Nanobody designs against a carrier domain-containing protein from Tritonibacter multivorans

Target sequence: MVTTSLAETAVYEILTEFAEEWGLDDLELTGSTTLKCDMGFESTDIMQLFLGLQEAFPSVKIPFQNLIMTDGKFVEDVTVQEVIAFVNREIAGSFSPA

Starting nanobody, numbered sequentially along the chain: QVQLQESGGGSVQAGGSLRLSCVASGSLLIIERADWYRQAPGKQRELVAGIDFFGKTNYGDFVKGRFTISRDNAKNTVYLQMDSLKPEDTAVYYCAAEIVRYGGGLEYYWGHGTQVTVSS

Predicted structure:
């Protein structure tokens, strides 16, 4: 049975809304899709994605700068799968059953 | 509403150090860019330092390596480390920031200022 994580669901929901709003109906969103090159994200769009994810997981303070900076250097681009994996690690590491 | 609050000002002897903080209050916001300005009595307000979301910095010419701007995105806080302070650094220091709120556009905010006094 295929299981979709909470992070995967949230990321795809937000990115689908961007794609719809920008008229990218022909774009196939997959784990290999890149934010800047394939989807045309600018810095403020990346910030809106981060804010949407932070809103989706309000009990976890997600350190999004760690996704876009590695060893003190800014990464050129990120894939959808990289965003999902990062969010999964951060919410799993902070998970505290109520 | 978003508010910027400076802290860390005060009195210090020449050659001393101070660390200023600027906290953006609110949830679901990102500081896209922040600047420190200063204004001494009778002088024009001048840029001290700036930093963008990705950590790129710039400094006013008078800083000459004595001050360092930094940020902590998890706390929505921007810092100004001020070393080798001189009496001419005496001024009110203001935080200003361009802030993205979730679902909103980029807006510019000013803090209320914090006094820095350097005595000889």
């Amino acid at each position: 049975m295929v299981t979709t994580s909470l992070a995967e669901t949230a990321v795809y929901e937000i990115l689908t809304e961007f794609a719809e709003e920008w008229g990218l109906d022909d774009l196939e969103l997959t784990g290999s899709t890149t934010l800047k090159c394939d989807m045309g994200f600018e810095s403020t769009d990346i910030m809106q994605l981060f804010l949407g994810l932070q809103e989706a997981f309000p009990s976890v303070k997600i350190p999004f700068q760690n996704l876009i900076m590695t060893d003190g250097k800014f990464v050129e681009d990120v894939t959808v799968q990289e965003v999902i994996a990062f969010v999964n690690r951060e919410i799993a590491g902070s998970f505290s059953p109520a | 509403q978003v508010q910027l609050q400076e802290s860390g000002g005060g009195s210090v002897q020449a050659g001393g150090s101070l660390r200023l903080s600027c906290v953006a209050s609110g949830s679901l916001l990102i500081i896209e860019r922040a600047d420190w300005y200063r204004q001494a009595p009778g002088k024009q307000r001048e840029l001290v330092a700036g930093i963008d979301f990705f950590g790129k910095t710039n400094y006013g010419d008078f800083v000459k390596g004595r001050f360092t701007i930094s940020r902590d995105n998890a706390k929505n806080t921007v810092y100004l480390q001020m070393d080798s302070l001189k009496p001419e650094d005496t001024a009110v220091y203001y935080c200003a920031a361009e802030i993205v709120r979730y679902g909103g556009g980029l807006e510019y905010y000013w803090g209320h200022g914090t006094q820095v006094t350097v005595s000889s």

All structures and binding effects here are model predictions, not experimental findings.

1. The binder was altered by R101N, and its predicted grip on the target was greatly loosened. Arg101, in CDR3, had hydrogen bonded through its backbone to target Gln48, but with Asn no reliable binding geometry emerged. Asn offers the same backbone, so that contact did not explain the loss.

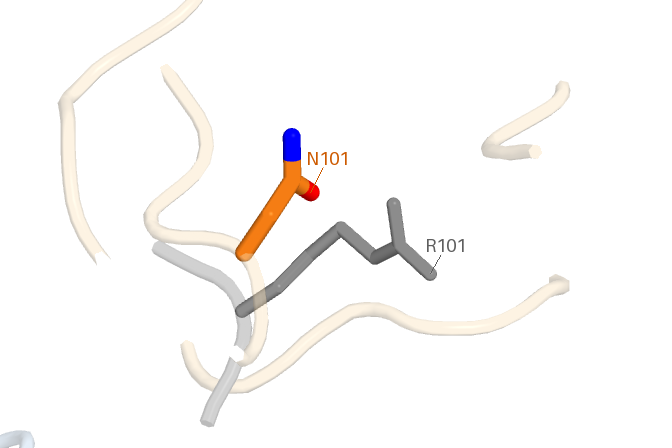
R101N is overlaid on the earlier pose, with the old side chain gray, the new one orange and no target residue (blue in other close-ups) near enough to draw. Dashes in these pictures mark polar contacts in a single prediction; a bond that most other predictions lack is treated as absent in the text.

2. There was reason to expect that L28I+R101S made binding much weaker. Leu28, in CDR1, had rested against target Gln54 and Glu55, and Arg101 had bonded to Gln48. This candidate could not be placed with confidence, and the swaps' effects could not be separated.

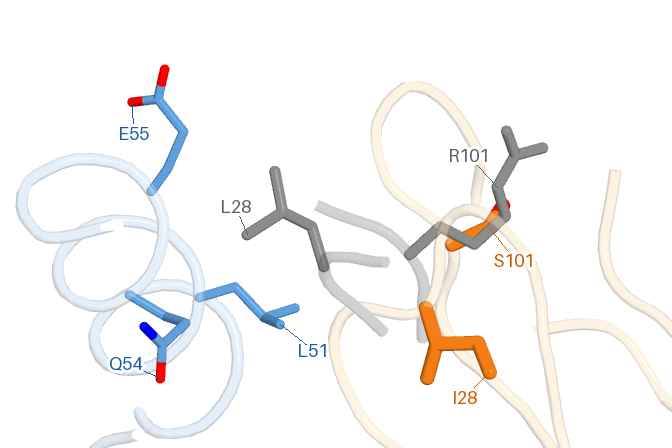
L28I+R101S is overlaid on the earlier pose beside target Leu51, Gln54 and Glu55.

3. The I30F+F53L candidate was thought to be far less able to bind. Ile30 in CDR1 had touched target Met47 and Leu51, and Phe53 in CDR2 had covered Met47, Phe50 and Ile68. No dependable pose remained. Both swaps stayed hydrophobic, suggesting that shape also mattered on this nonpolar helical surface.

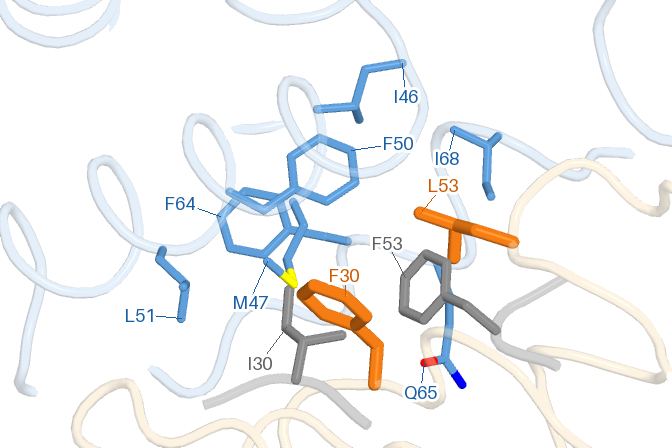
I30F+F53L is shown with target Met47, Phe50, Leu51 and Ile68.

4. With I30M+E32M+Y102N in the binder, predicted affinity fell sharply. Ile30 and Glu32 had both met target Met47, while Tyr102 in CDR3 had lain across Leu51, Gly52 and Glu55. Small, polar Asn may have covered that surface poorly, but the pose was too uncertain to single out any swap.

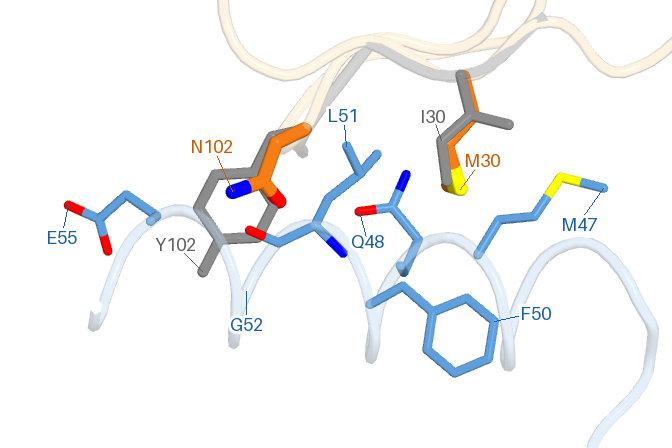
I30M and Y102N are overlaid on the earlier pose near target Met47, Leu51, Gly52 and Glu55.

5. For G104L+G105P+L106K, all in CDR3, predicted binding went up. Position 104 kept its backbone bond to target Gln48, position 105 still had no lasting contact, and Lys106 newly grazed Thr44. Elsewhere, binder Glu32 gained a hydrogen bond to Thr44, framework Ala74 a backbone bond to Lys61, and Val100 contact with Leu51, while Tyr102 left Glu55. Replacing flexible glycines may have steadied the loop. All three swaps were carried forward.

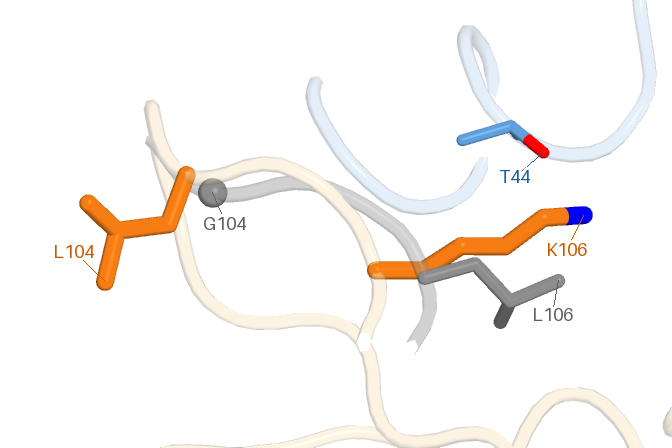
G104L and L106K are shown with target Thr44.

6. The binder was next changed by E32D+G103R, which tightened its modelled grip. Arg103 retained the backbone bond to target Gln48 and added a salt bridge to Glu17, a natural pairing on this acidic target. The shorter Asp32 stayed against Met47 but lost the bond to Thr44, and binder Leu104 lost its bond to Gln48. This became the best design so far.

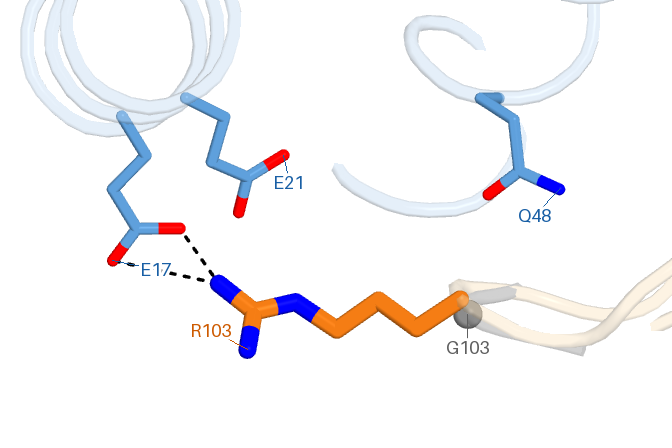
G103R is shown with target Glu17, Glu21 and Gln48.

7. F54S+Y102F+L104V was expected to weaken binding. Phe54, in CDR2, had reached target Ser43, Ile68 and Phe74; Ser reached only Phe74. Phe102 kept Gln48, Leu51 and Gly52 but lost the Glu55 contact that Tyr had by then regained. Val104, like Leu, only brushed Gln48. Reduced packing was a plausible cause.

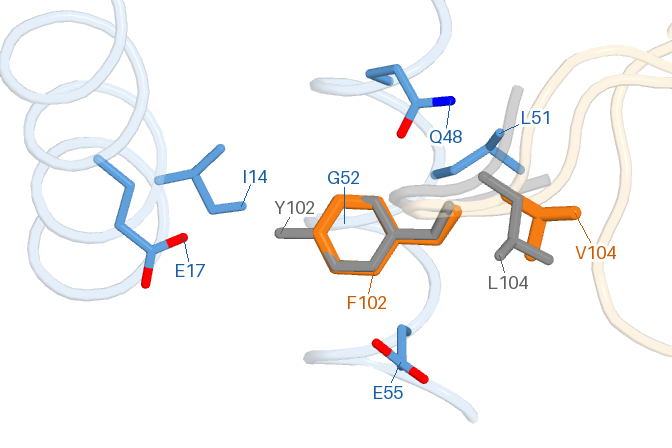
Y102F and L104V are shown near target Gln48, Leu51, Gly52 and Glu55.

8. The R103S candidate was predicted to be less able to bind. Ser preserved the backbone bond to target Gln48 but gave up the salt bridge to Glu17. Made alone, this swap suggested that the long, positively charged side chain contributed beyond its backbone.

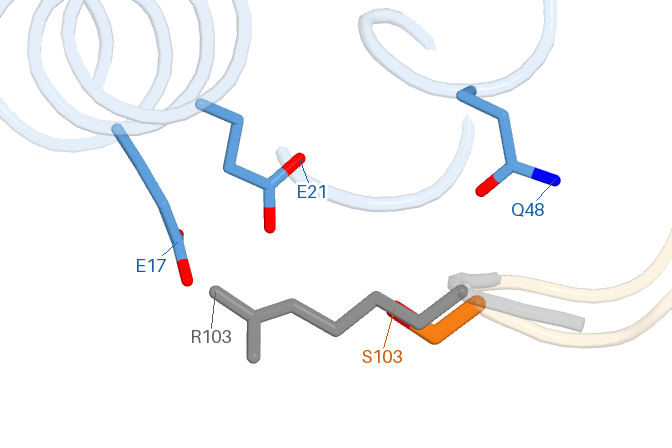
R103S is shown with target Glu17, Glu21 and Gln48.

9. When F54I went into the binder, computed affinity held about level. Ile kept target Phe74 but lost Ser43 and Ile68, so those contacts appeared dispensable with a hydrophobic replacement. The best design so far retained Phe54.

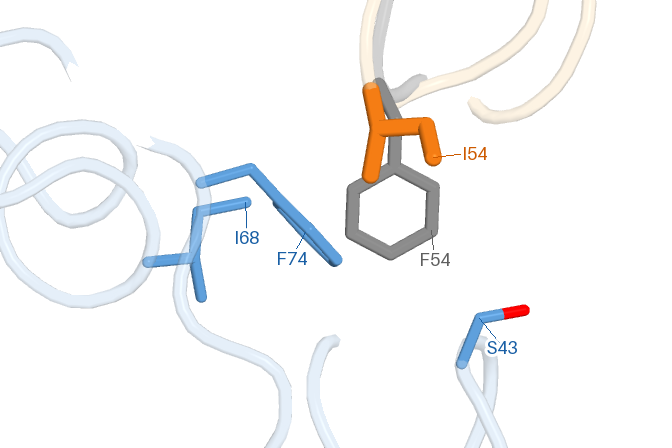
F54I is shown with target Ser43, Ile68 and Phe74.

10. With R101L, predicted binding stayed roughly put. The backbone bond to target Gln48 survived, and binder Ile30 picked up Phe50. Arg's charge therefore seemed unnecessary in this design, though the contacts did not reveal why Asn had fared so poorly in the starting one. The swap was not kept.

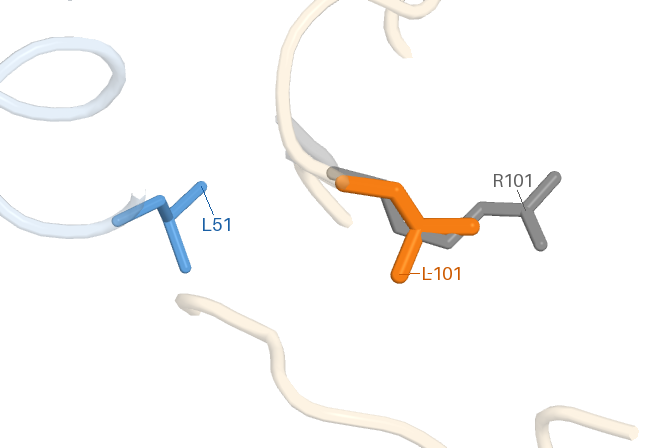
R101L is shown with target Leu51.

11. The binder was altered by L29D+D32S+V100I, and its predicted grip loosened greatly. The swapped positions kept their target partners: Leu51 faintly for 29, Met47 for 32, and both for 100. However, binder Leu28 lost Leu51 and Glu55. CDR1 may have shifted, perhaps because Asp29 brought charge near a nonpolar patch.

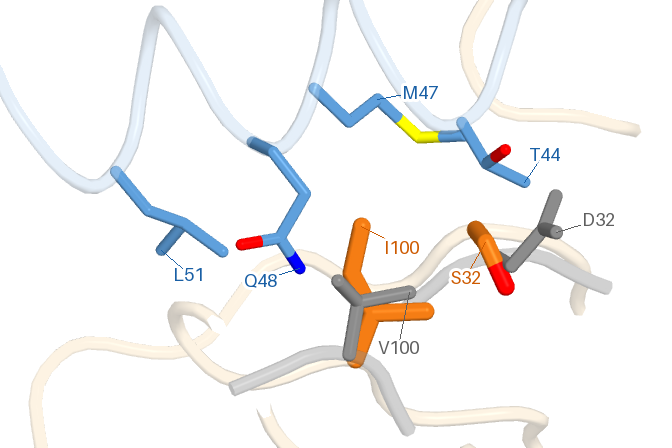
D32S and V100I are shown with target Thr44, Met47, Gln48 and Leu51.

12. There was reason to expect weaker binding from I30Q. Gln kept target Met47 but lost Leu51. Binder Val100 also traded Leu51 for Gln48, and Phe54 lost Ile68. A polar amide probably suited this hydrophobic spot less well than Ile did.

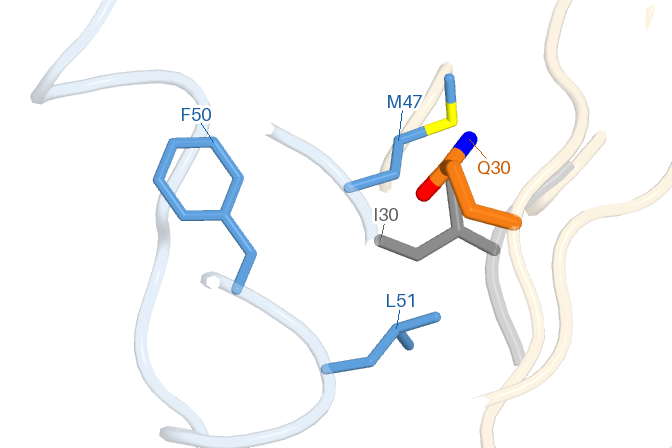
I30Q is shown with target Met47, Phe50 and Leu51.

13. L28S+F53E+F54L was thought to leave the binder far less able to bind. Ser28 only skimmed target Leu51 and Glu55, where Leu had packed against both and Gln54. Glu53 kept Met47 but lost Phe50 and Ile68, and Leu54 held only Phe74. Since F54I had tolerated that last pattern, the shortened residue 28 and charged residue 53 were the likelier causes.

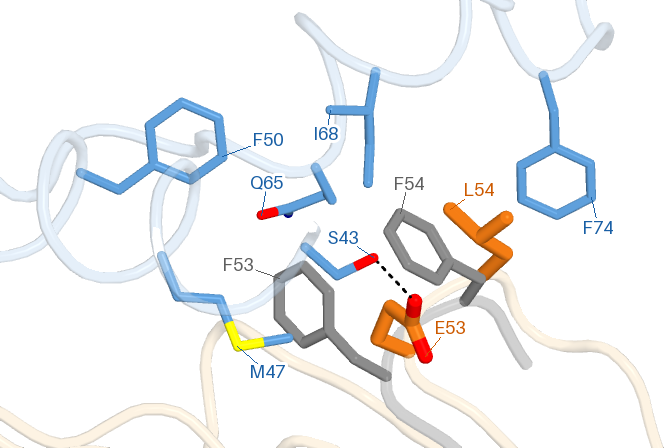
F53E and F54L are shown near target Met47, Phe50, Ile68 and Phe74.

14. On introducing L29F, modelled affinity held about steady. Phe, like Leu, made only glancing contact with target Leu51, so the extra bulk apparently found little to cover. Leu29 was retained.

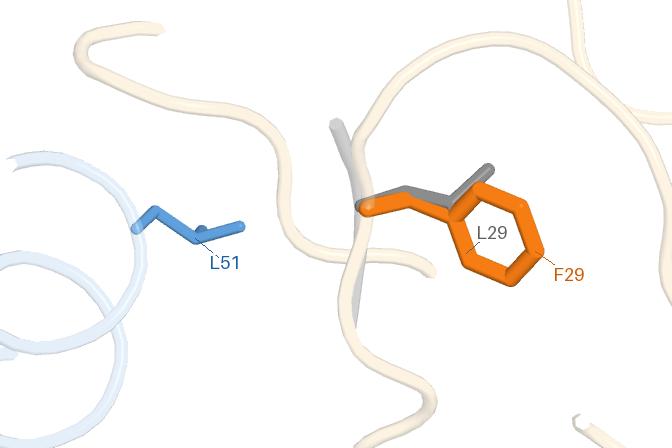
L29F is shown with target Leu51.

15. For L29R+F54V+R101H, predicted binding went down. Arg29 still grazed target Leu51, Val54 kept only Phe74, and His101 kept the backbone bond to Gln48. Binder Leu28 lost Leu51 and Gln54, Val100 moved from Leu51 to Thr44 and Gln48, and Leu104 regained its Gln48 bond. Poorer CDR1 packing may have outweighed the gains.

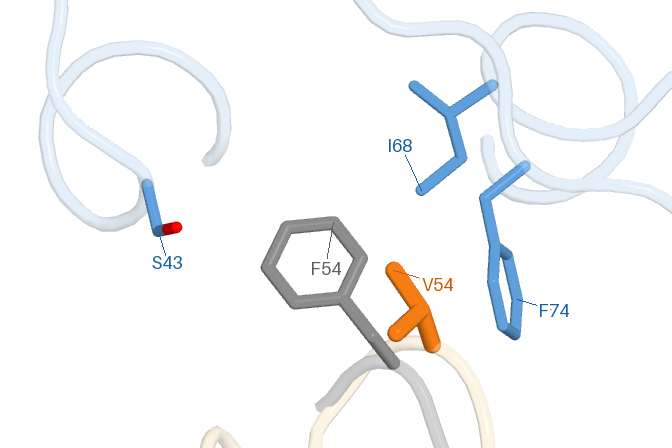
F54V is shown with target Ser43, Ile68 and Phe74.

16. The binder was changed by V100L, which left its computed grip much as it was. The longer CDR3 side chain added target Thr44 and Gln48 to Met47 and Leu51. There was apparently room for it, but wider contact brought no clear benefit, and Val100 stayed.

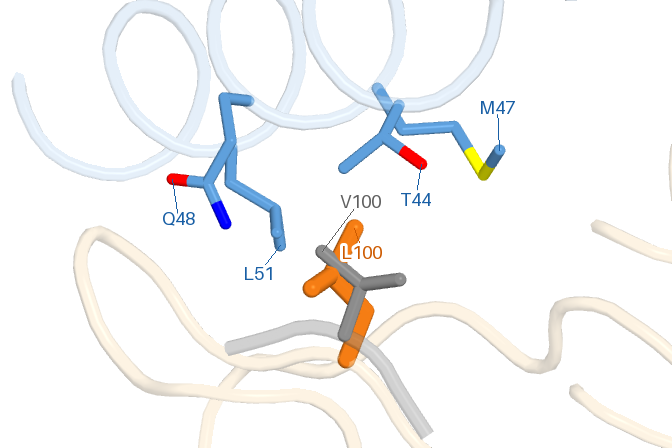
V100L is shown with target Thr44, Met47, Gln48 and Leu51.

17. F53H was expected to make binding weaker. His kept target Met47 but lost Phe50 and Ile68, while binder Phe54 lost Ser43 and Leu104 regained its Gln48 bond. The smaller, more polar ring probably filled this hydrophobic site less well, consistent with the earlier candidates carrying Leu or Glu here.

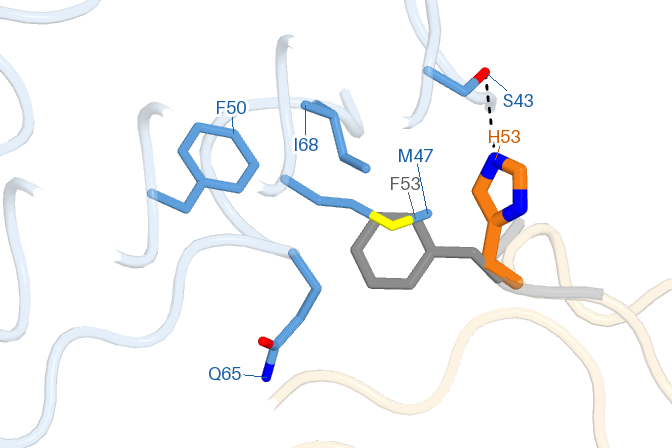
F53H is shown with target Met47, Phe50 and Ile68.

18. The Y102I candidate was predicted to be better able to bind. Ile kept target Leu51 and Glu55 while releasing Gln48 and Gly52. Binder Arg103 switched its salt bridge from Glu17 to Glu55, Val100 gained Thr44 and Gln48, and both Val100 and Leu28 left Leu51. A compact hydrophobic residue may have let CDR3 settle more favorably. This became the best design so far.

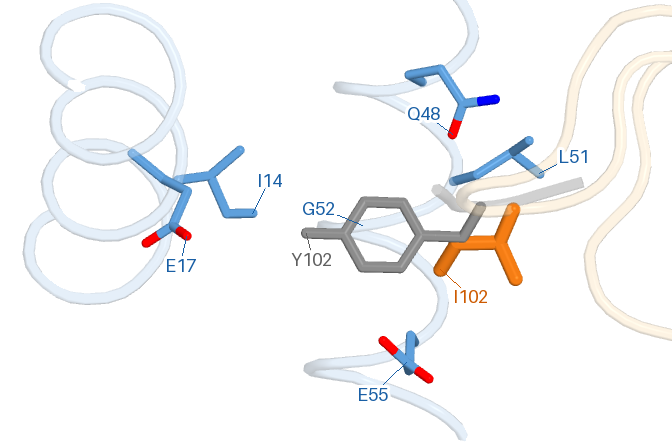
Y102I is shown near target Glu17, Gln48, Leu51, Gly52 and Glu55.

19. With L28G+I30L+D32N in the binder, predicted affinity fell steeply. Gly28 lost target Gln54 and Glu55 and merely brushed Leu51. Leu30 added Phe50 to Met47 and Leu51, and Asn32 kept Met47 while gaining a hydrogen bond to Ser43. Losing the Leu28 side chain was the likeliest cause, although it was not tested alone.

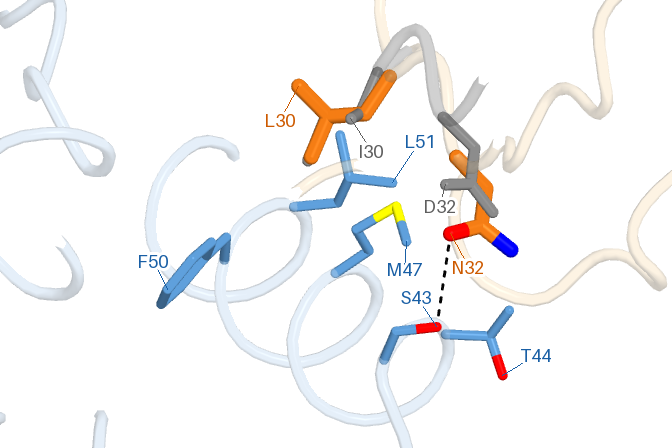
I30L and D32N are shown with target Ser43, Met47, Phe50 and Leu51.

The best design overall was candidate 18, carrying E32D+Y102I+G103R+G104L+G105P+L106K. It was predicted to bind far better than the starting nanobody, with moderate confidence in its interface.

Final sequence: QVQLQESGGGSVQAGGSLRLSCVASGSLLIIDRADWYRQAPGKQRELVAGIDFFGKTNYGDFVKGRFTISRDNAKNTVYLQMDSLKPEDTAVYYCAAEIVRIRLPKEYYWGHGTQVTVSS

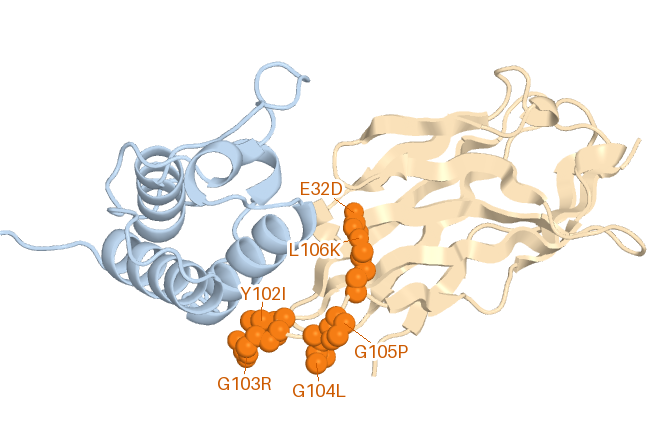
The final complex is shown with the target pale blue, the binder pale orange and the side chains that differ from the start as orange spheres.

The predictions favored hydrophobic cover of the target's helical surface: binder Ile30 on Met47 and Leu51, Phe53 on Met47, Phe50 and Ile68, and Leu28 against Gln54 and Glu55. Position 54 accepted Phe or Ile beside target Phe74, and Asp32 sat against Met47. In CDR3, they favored Val or Leu at 100, compact Ile at 102 and Arg at 103 within reach of a target glutamate. The backbone at 101, 103 and 104 bonded to target Gln48, supported by a loop carrying Leu104, Pro105 and Lys106, which were tested only as a group.

The predictions argued against polar replacements at binder positions 30 and 53, Ser at 103, and Asn at 101, where Leu was tolerated. Every candidate that replaced Leu28 fared far worse, though always alongside other swaps. Extra bulk at 29 or 100 brought no predicted gain.